Interviewer: The target is a family 2 glycosyl transferase from Pirellulaceae, possibly one domain of the full protein, and the binder is a minibinder of 63 residues.
Target sequence: MATSTIESPSKTDSPAFPLNPTDDVATLDYVPAIEKIADETAWESPDSTSYADDVLERIDDTLSLIAEAQQVACGNRPVTSFDISIIVPVYNARESLPEVLSRIEEVMPASCEVIVVDDGSTDGSWHYARSLMPKSNLTVLRRRKHHGRGSAIRMALRHSTGRVVAIQDADMAYDPADLLGAVWPILENKADAVYGSRRLRRDTRRGISIASRLSGRITTLVANLATGMKISDMESSHKVFRGDLIRSLELRECDRGFDAEVTAKVARRAKVVMEVPTSFEGEFLDDQFRPRFSTLMQTLRGLIQYRAA
Starting binder, the first parent sequence: MKYSKEDWNKDEKWFEELFDIVEKNPDDPKIIEEMERKQLKFLKQFAKLLESGKVDDDIFKGL

Folding the sequences together gives this model.
């Protein structure tokens, strides 16, 4: 039986490649290993408890108290109240930390405190940060060993006094000036949390690849299904919270999964969550712009683990 | 039976290759929709395995 369909050649106006039956058939016919396992699995409640992490956290709390006492003895007393607390978790950021801290001082108001937590750096970051003390609006804390970004943030939260809490990684890719746009809605009582989003930048909308746009839609659907919020960039450095909100959360994640935990818990407690555009001076290549498989699976794990809390 | 690191590595390669197919066919909405459907199906299945404790936690340690 012959088909009479005439195909039109189109190599001048359509640079898209046709589906390659040989290579793409192998991909399209692949049955993921997860399907075989999923069919055998009965539903069970997740278990997210970690006793070892709680013990390690208490040891580091004791060491943090010692460091705080040393700051007081040197005349670096915390002010009783600030409008804004900026938390700067640090791990091997000796090259970028000075510029980040200088930029914060340049752009943020005098009512801002900065809380630096060195998470067991080995590159001189701790020694640099400590050399800036004493300073009345700067607190510098140390972990003996690397415990993770989430653990550093949790330690800093316990020392923070601000009505608004902002997270700024020790990273040249994120400009502290963008924090002002995220802090302001919370100071004005118009939002409980504000997330910076690299995907809301003007230059990432029409100029990005189709695969990156698909990835963004998948990420948005996952976040909306699990939290009910409409965020598009959970991994952005710039997250800003009402101080009493973020301090009331019982955050437990030490490293990977922190962003999902905080987002799931904020989704259940906050009335208004906003996103604002965030500048990103890092490299946005097509394959680096879209979330990697591991990032998507870690996000999903964290959201499931903490959705009931 | 748990979802192992070996399973993860195979499925990761496949999952990422679906994006490559979309890039090869940017003007074909049926292909894009099918790749999206496959990826979303995978995500739902992974969530189910996580909830049932059938995913090896060691997978996440090696990021």
């Amino acid at each position: 039986m012959a088909t009479s369909t005439i195909e039109s050649p189109s190599k001048t106006d359509s640079p898209a490649f046709p589906l390659n039956p040989t290579d793409d058939v192998a991909t399209l016919d692949y049955v993921p290993a997860i399907e075989k396992i999923a069919d055998e699995t009965a539903w069970e409640s997740p278990d997210s408890t970690s006793y070892a992490d709680d013990v390690l956290e208490r040891i580091d709390d004791t060491l943090s108290l010692i460091a705080e006492a040393q700051q007081v003895a040197c005349g670096n007393r915390p002010v009783t109240s600030f409008d804004i607390s900026i938390i700067v978790p640090v791990y091997n950021a000796r090259e970028s930390l000075p510029e980040v801290l200088s930029r914060i001082e340049e752009v943020m108001p005098a009512s801002c405190e900065v809380i630096v937590v060195d998470d067991g750096s080995t590159d001189g970051s701790w020694h640099y940060a400590r050399s800036l003390m004493p300073k009345s609006n700067l607190t510098v804390l140390r972990r003996r060993k690397h415990h993770g970004r989430g653990s550093a943030i949790r330690m800093a939260l316990r020392h923070s006094t601000g009505r608004v809490v902002a997270i700024q990684d020790a990273d040249m890719a994120y400009d502290p000036a963008d924090l002002l746009g995220a802090v302001w809605p919370i100071l004005e009582n118009k939002a409980d949390a504000v997330y910076g989003s690299r995907r809301l930048r003007r230059d990432t909308r029409r100029g990005i690849s189709i695969a990156s746009r698909l990835s963004g839609r998948i990420t948005t659907l996952v976040a909306n299904l699990a939290t009910g919020m409409k965020i598009s960039d959970m991994e952005s450095s710039h997250k800003v919270f009402r101080g009493d909100l973020i301090r009331s959360l019982e955050l437990r994640e030490c490293d990977r999964g922190f962003d999902a935990e905080v987002t799931a818990k904020v989704a259940r407690r906050a009335k208004v969550v906003m996103e604002v555009p965030t500048s990103f001076e890092g490299e946005f290549l097509d394959d680096q712009f879209r979330p990697r498989f591991s990032t998507l699976m870690q996000t999903l794990r964290g959201l499931i683990q903490y959705r009931a809390a | 039976m748990k979802y192992s690191k070996e399973d993860w590595n195979k499925d990761e390669k496949w999952f990422e290759e679906l994006f490559d197919i979309v890039e090869k066919n940017p003007d074909d909405p049926k292909i894009i929709e099918e790749m999206e459907r496959k990826q979303l199906k995978f995500l739902k299945q992974f969530a189910k395995l996580l909830e049932s404790g059938k995913v090896d936690d060691d997978i996440f340690k090696g990021l």
No laboratory binding results appear here; every structure and every effect is a computed prediction.

Interviewer: How would binding shift if the binder took on E23K and E51K together?

Designer: Glu23, on the binder's first helix, hydrogen-bonds to the target's Ser209 and to the backbone of Ala211, though it also sits near the like-charged Asp286. Glu51, on the second helix, forms a salt bridge with target Arg307 and packs against Ile304. Binding would probably weaken, by a large margin, so the parent sequence stays as it is. The model doesn't settle on a reliable pose for this mutant, so there are no new contacts to read. One likely problem is charge: Lys51 would put a positive group where Glu51 had been pairing with an arginine. The two edits came together, so neither can be blamed alone.

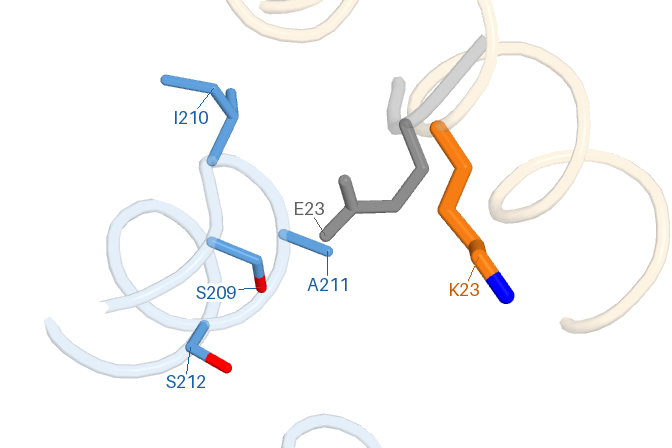
Close-up of E23K laid onto the parent pose, with the old side chain in gray, the new one in orange and the target's Ser209, Ile210, Ala211 and Ser212 in blue. Throughout, dashed lines are the polar contacts of just the one model drawn; the text counts only contacts that most of the models share.

Interviewer: What happens to binding in the M1F and E23R mutant?

Designer: Met1, in the loop at the start of the binder, packs against target Ile37. Glu23 has the Ser209 and Ala211 contacts just described. Predicted binding likely goes down, plainly, and the parent sequence is kept. Phe1 finds no lasting contact, and Arg23 only grazes Asp287. Binder Asp20 gains a salt bridge with Arg290, but Phe19 loses Ala211 and Val22 loses Ile210. Arginine, like lysine, can't replace what the acid at position 23 was doing, which may be part of the cost, although M1F is mixed in.

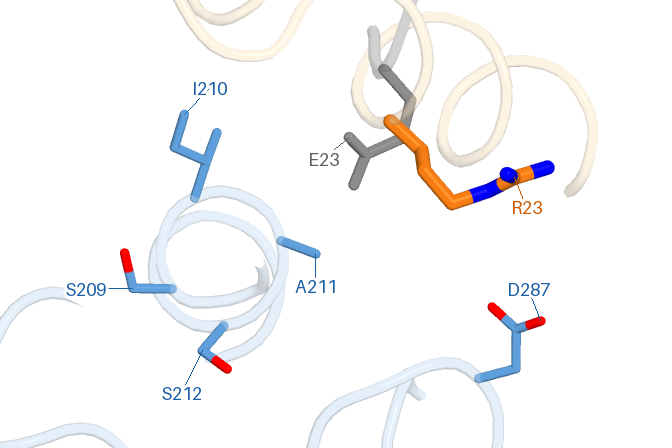
Close-up of E23R beside the target's Ser209, Ile210, Ala211, Ser212 and Asp287.

Interviewer: Is the D11V and F42N mutant likely to hurt the interaction with the target?

Designer: Asp11, on helix 1, hydrogen-bonds to target Tyr30 and to the backbone of Ala33 and Ile34, and it packs on Pro32 and Ala33. Phe42, on helix 2, lies against Pro32, Ile34, Phe293 and Met297. Yes, the predicted interaction is hurt badly, and neither edit is carried forward. The modelled complex is too uncertain to show what Val11 or Asn42 would touch. A polar asparagine is a poor match for the greasy surface around Phe42, which may contribute, but the pair doesn't separate the two effects.

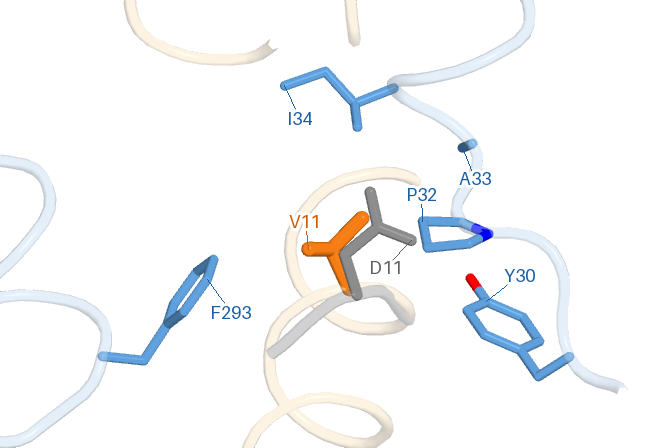
Close-up of D11V laid onto the parent pose, near the target's Tyr30, Pro32, Ala33, Ile34 and Phe293.

Interviewer: Does D11Q, on its own, improve the affinity of this binder?

Designer: This is the same Asp11, with its hydrogen bonds to Tyr30 and to the backbone of Ala33 and Ile34. No, predicted affinity is about steady, and the parent sequence keeps its aspartate. Gln11 drops those contacts and packs on Phe293 instead, as the whole pose shifts. Met1 and Tyr3 lose packing around Ile34 and Ile37, while Asp20 and Glu23 gain salt bridges with Arg290 and Glu36 packs on Ile218. The new charge pairs may offset what is lost, so Asp11's hydrogen bonds look replaceable.

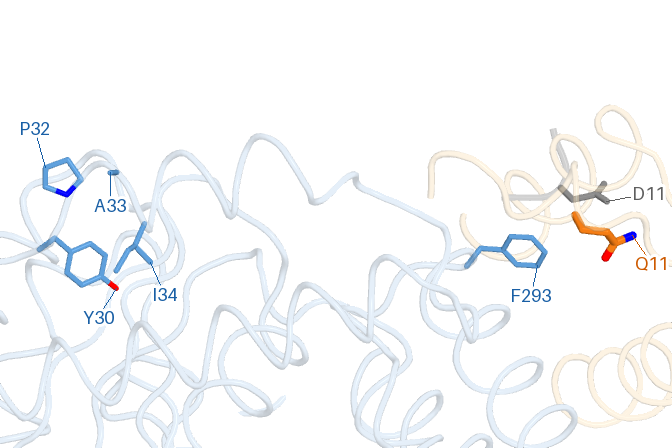
Close-up of D11Q near the target's Tyr30, Pro32, Ala33, Ile34 and Phe293.

Interviewer: How would binding shift with I32M and A47V?

Designer: Both residues are on helix 2. Ile32 packs on target Ile210, and Ala47 on Leu300. Binding would probably not shift much, so the parent sequence doesn't change. Met32 keeps Ile210 and adds Leu214, and Val47 keeps Leu300 and adds Ile304. Asp20 also gains a salt bridge with Arg290. Against that, Glu23 loses its hydrogen bond to Ser209 and Glu51 its packing on Ile304. These gains and losses may simply cancel.

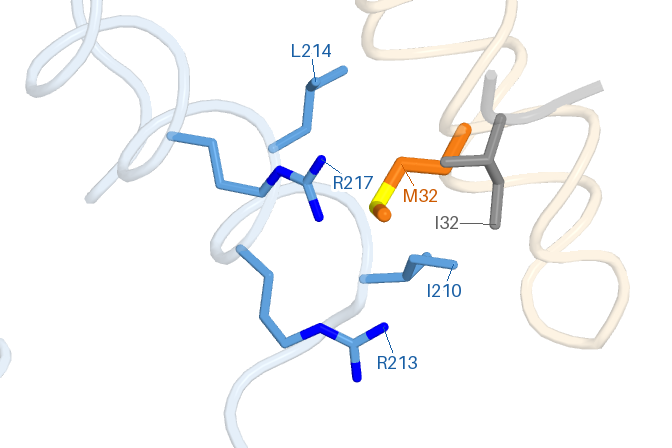
Close-up of I32M near the target's Ile210, Arg213, Leu214 and Arg217.

Interviewer: What happens to binding in the F46L and F60H mutant?

Designer: Phe46, on helix 2, packs on target Ile34 and Met297. Phe60, on the short third helix, packs on Met297, Gln298 and Arg301. Predicted binding likely goes down sharply, and both phenylalanines stay. No dependable pose comes out of the model, so the new contacts are unknown. Leucine is greasy too but smaller, and may fill the space by Ile34 and Met297 less well. Whether that or the histidine matters more is left open.

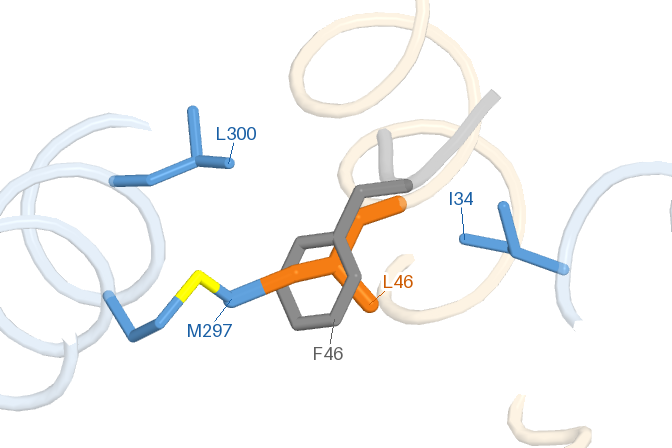
Close-up of F46L near the target's Ile34, Met297 and Leu300.

Interviewer: Are Y3T and K24W likely to hurt the interaction?

Designer: Tyr3, in the binder's opening loop, packs on target Ala33, Ile34 and Ile37. The binder's Lys24, on helix 1, forms a salt bridge with the target's Asp24. Yes, the mutant is predicted to bind far worse, and the parent sequence stands. Again the model gives no trustworthy placement. Tryptophan has no charge to pair with Asp24, and that may be one cause, but the loss of Tyr3 can't be separated from it.

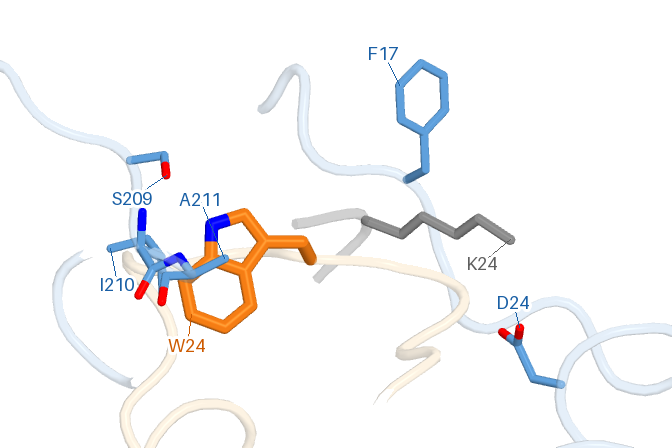
Close-up of K24W laid onto the parent pose, near the target's Phe17, Asp24, Ser209, Ile210 and Ala211.

Interviewer: Do K54P and F60E improve the affinity?

Designer: Lys54, in the loop after helix 2, packs on target Thr41. Phe60 has its contacts with Met297, Gln298 and Arg301. No, predicted affinity drops a long way, and neither edit is kept. The pose is unreliable here too. Charge offers no ready explanation, since a glutamate near Arg301 might be expected to suit it. The contacts don't say which edit does the damage.

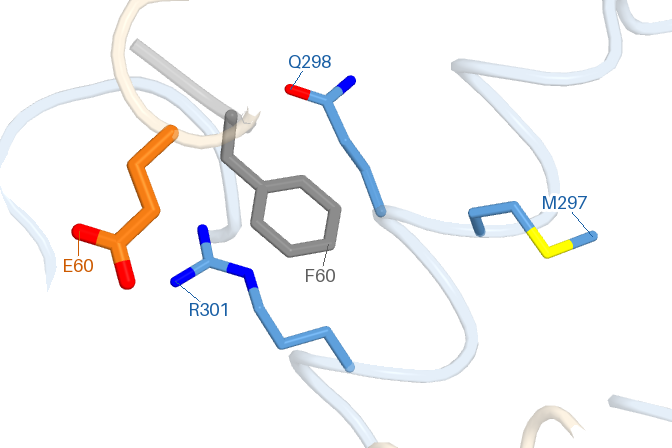
Close-up of F60E laid onto the parent pose, near the target's Met297, Gln298 and Arg301.

Interviewer: How would binding shift with L43M alone?

Designer: Leu43 sits on helix 2 and packs on target Ile218, Val222 and Met297. Binding would probably strengthen, plainly, and L43M joins the parent sequence. Met43 keeps all three neighbours and adds Leu296 and Leu300. Nearby, Phe15 now reaches Met297 and Phe19 reaches Leu296. Methionine is longer and still greasy, which likely lets it cover more of this oily patch.

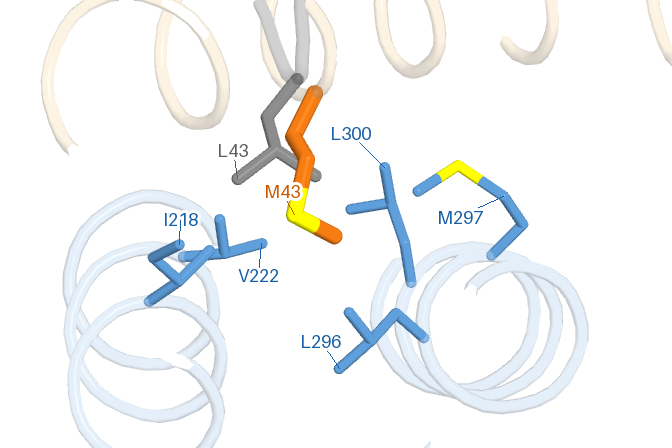
Close-up of L43M near the target's Ile218, Val222, Leu296, Met297 and Leu300.

Interviewer: What happens when E17K, K30E and F60Y are added to that parent?

Designer: Glu17, on helix 1, hydrogen-bonds to target Thr27. Lys30, on helix 2, makes only slight contact with Phe17, and Phe60 packs on Gln298 and Arg301. Predicted binding likely goes up, plainly, and all three edits are carried forward. Lys17 has only a light contact with Leu28, Glu30 has no steady one, and Tyr60 holds the same two neighbours as before. Elsewhere, Asp20 and Glu23 gain salt bridges with Arg290, while Asp11 loses Tyr30 and Trp14 loses Thr27. The added charge pairing may help, but no single edit can claim the gain.

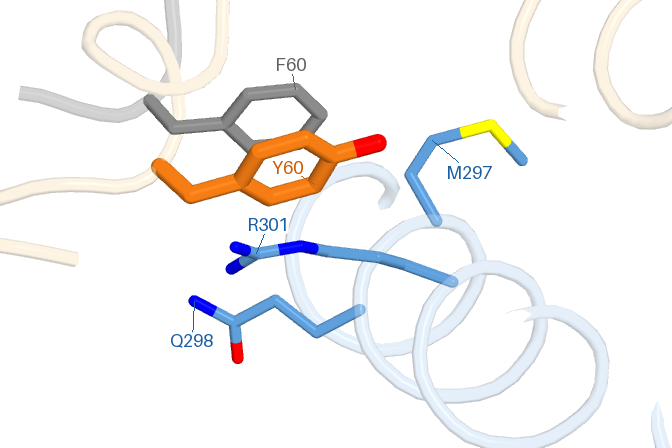
Close-up of F60Y near the target's Met297, Gln298 and Arg301.

Interviewer: Is E16D likely to hurt the interaction?

Designer: Glu16, on helix 1, forms a salt bridge with target Arg290, and its own backbone also hydrogen-bonds to that arginine. Yes, it likely hurts predicted binding, plainly, so Glu16 stays. Asp16 loses both links and instead hydrogen-bonds to the backbone of Phe293. Asp11 and Trp14 regain contacts with Tyr30 and Thr27, but Gln39 loses Ser215. Aspartate has the same charge on a shorter side chain, so it probably can't serve Arg290 as well from this position.

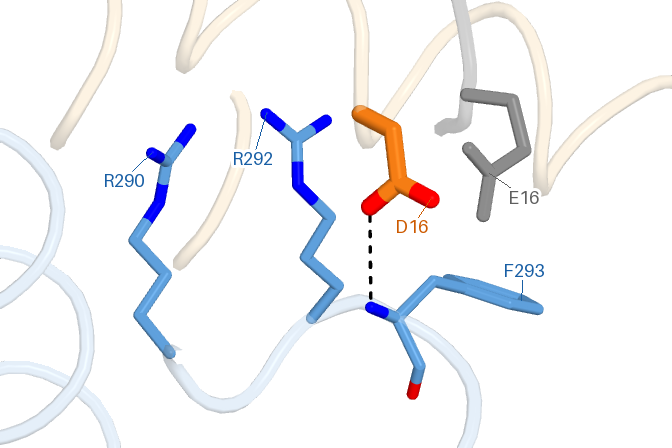
Close-up of E16D near the target's Arg290, Arg292 and Phe293.

Interviewer: Does A47V, this time by itself, improve the affinity?

Designer: In the current parent sequence, Ala47 packs on target Leu300 and Ile304. No, predicted affinity drops plainly, and alanine is kept. Val47 touches the same two residues, so its own contacts don't explain the result. Farther off, Phe19 loses Pro291 and Gln39 loses Ser215, though Asp11 and Trp14 regain contacts. The bulkier side chain may disturb the fit nearby, but that is only a guess.

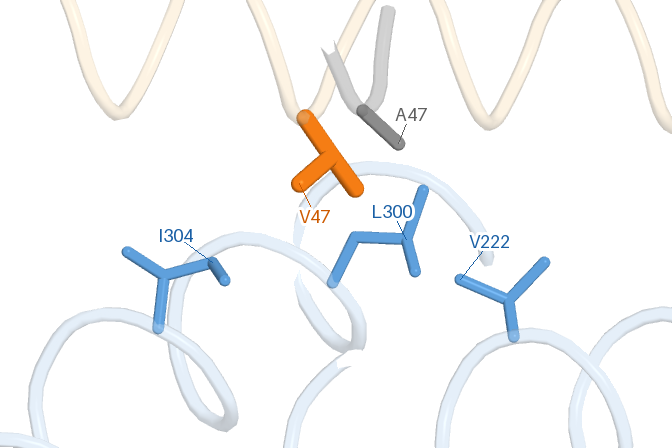
Close-up of A47V near the target's Val222, Leu300 and Ile304.

Interviewer: How would binding shift with N9K and I32L?

Designer: Asn9, on helix 1, has no steady contact with the target, and Ile32 packs on Ile210. Binding would probably strengthen, plainly, and both edits enter the parent sequence. Lys9 still touches nothing steadily, and Leu32 stays on Ile210. The one new contact is Val22 on Ala211. That is too little to explain the gain, or to divide it between the edits.

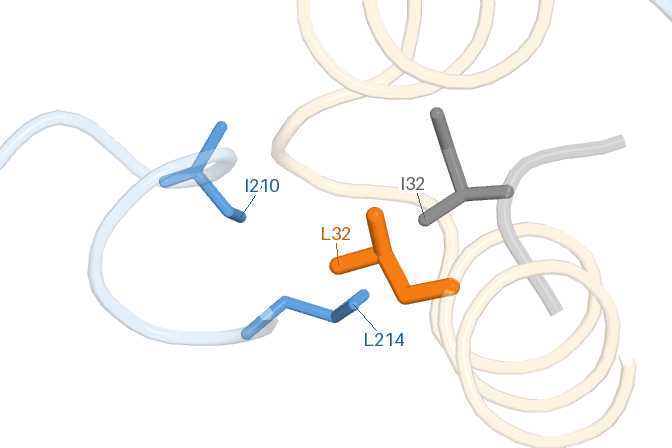
Close-up of I32L near the target's Ile210 and Leu214.

Interviewer: And what happens in the Q39E and Y60Q mutant?

Designer: Gln39, on helix 2, hydrogen-bonds to target Ser215 and packs on it and Ile218. Tyr60 packs on Gln298 and Arg301. Predicted binding likely goes up, plainly, and both edits are kept. Glu39 holds on to Ser215 and Ile218 and adds Leu214, while Gln60 has no steady contact. The pose shifts, bringing Ala47 onto Trp43 and Lys48 onto Asp39. Those new contacts may outweigh the loss at position 60, though the edits aren't separated.

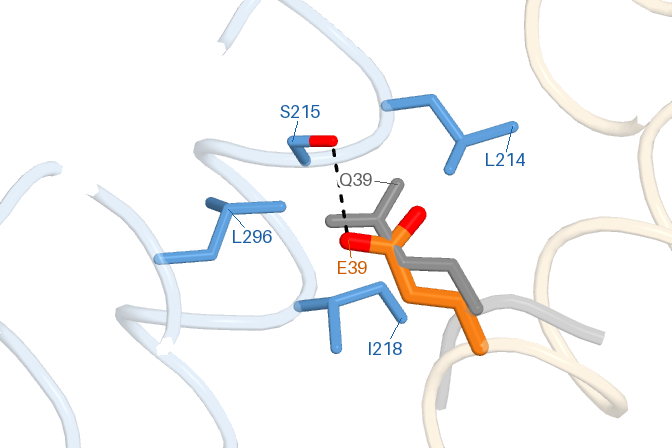
Close-up of Q39E near the target's Leu214, Ser215, Ile218 and Leu296.

Interviewer: Which design finishes as the best?

Designer: That last mutant does, and it is predicted to bind far better than the starting binder. It carries N9K, E17K, K30E, I32L, Q39E, L43M and F60Q.
Final binder sequence: MKYSKEDWKKDEKWFEKLFDIVEKNPDDPEILEEMERKELKFMKQFAKLLESGKVDDDIQKGL

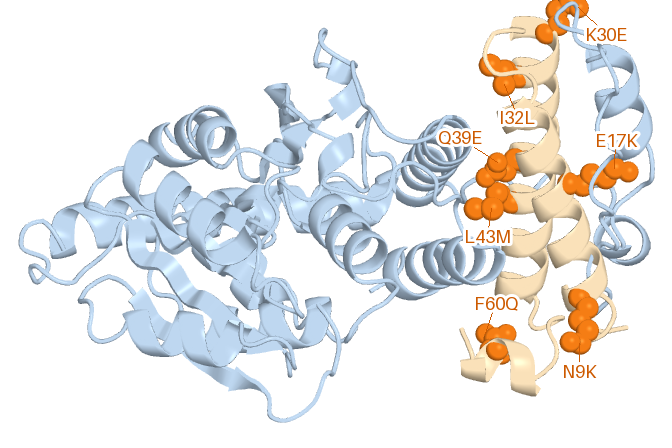
The whole final complex, with the target in pale blue, the binder in pale orange and the side chains that differ from the start as orange spheres.

Interviewer: So what does this target want from a binder?

Designer: The predictions favor a greasy core along helix 2. Phe42, Met43, Phe46 and Leu50 cover target residues such as Ile34, Met297, Leu300 and Ile304, with Trp8 and Phe15 adding to it from helix 1. Position 43 gives the clearest lesson, because the longer methionine helps on its own. Positions 42 and 46 probably want to stay large and aromatic, though their replacements were only modelled alongside other edits.

Around that core, charges should match. Glu16, Asp20 and Glu23 face Arg290, and shortening Glu16 alone is predicted to cost binding. Position 23 seems to want an acid, since both basic replacements do worse, each with a partner edit. Glu36 pairs with Arg217 and Glu51 with Arg307, while Lys24, Lys41 and Lys48 answer Asp24, Glu35 and Asp39.

Position 47 favors small alanine: valine alone weakens predicted binding, although with I32M in an earlier parent it was neutral. Position 11 tolerates glutamine. Position 60 remains unsettled, as tyrosine and glutamine appear in improved mutants and histidine and glutamate in poor ones, always with other edits. The things to avoid are reversed charges beside Arg290 and Arg307, polar groups in the greasy core, and extra bulk at position 47.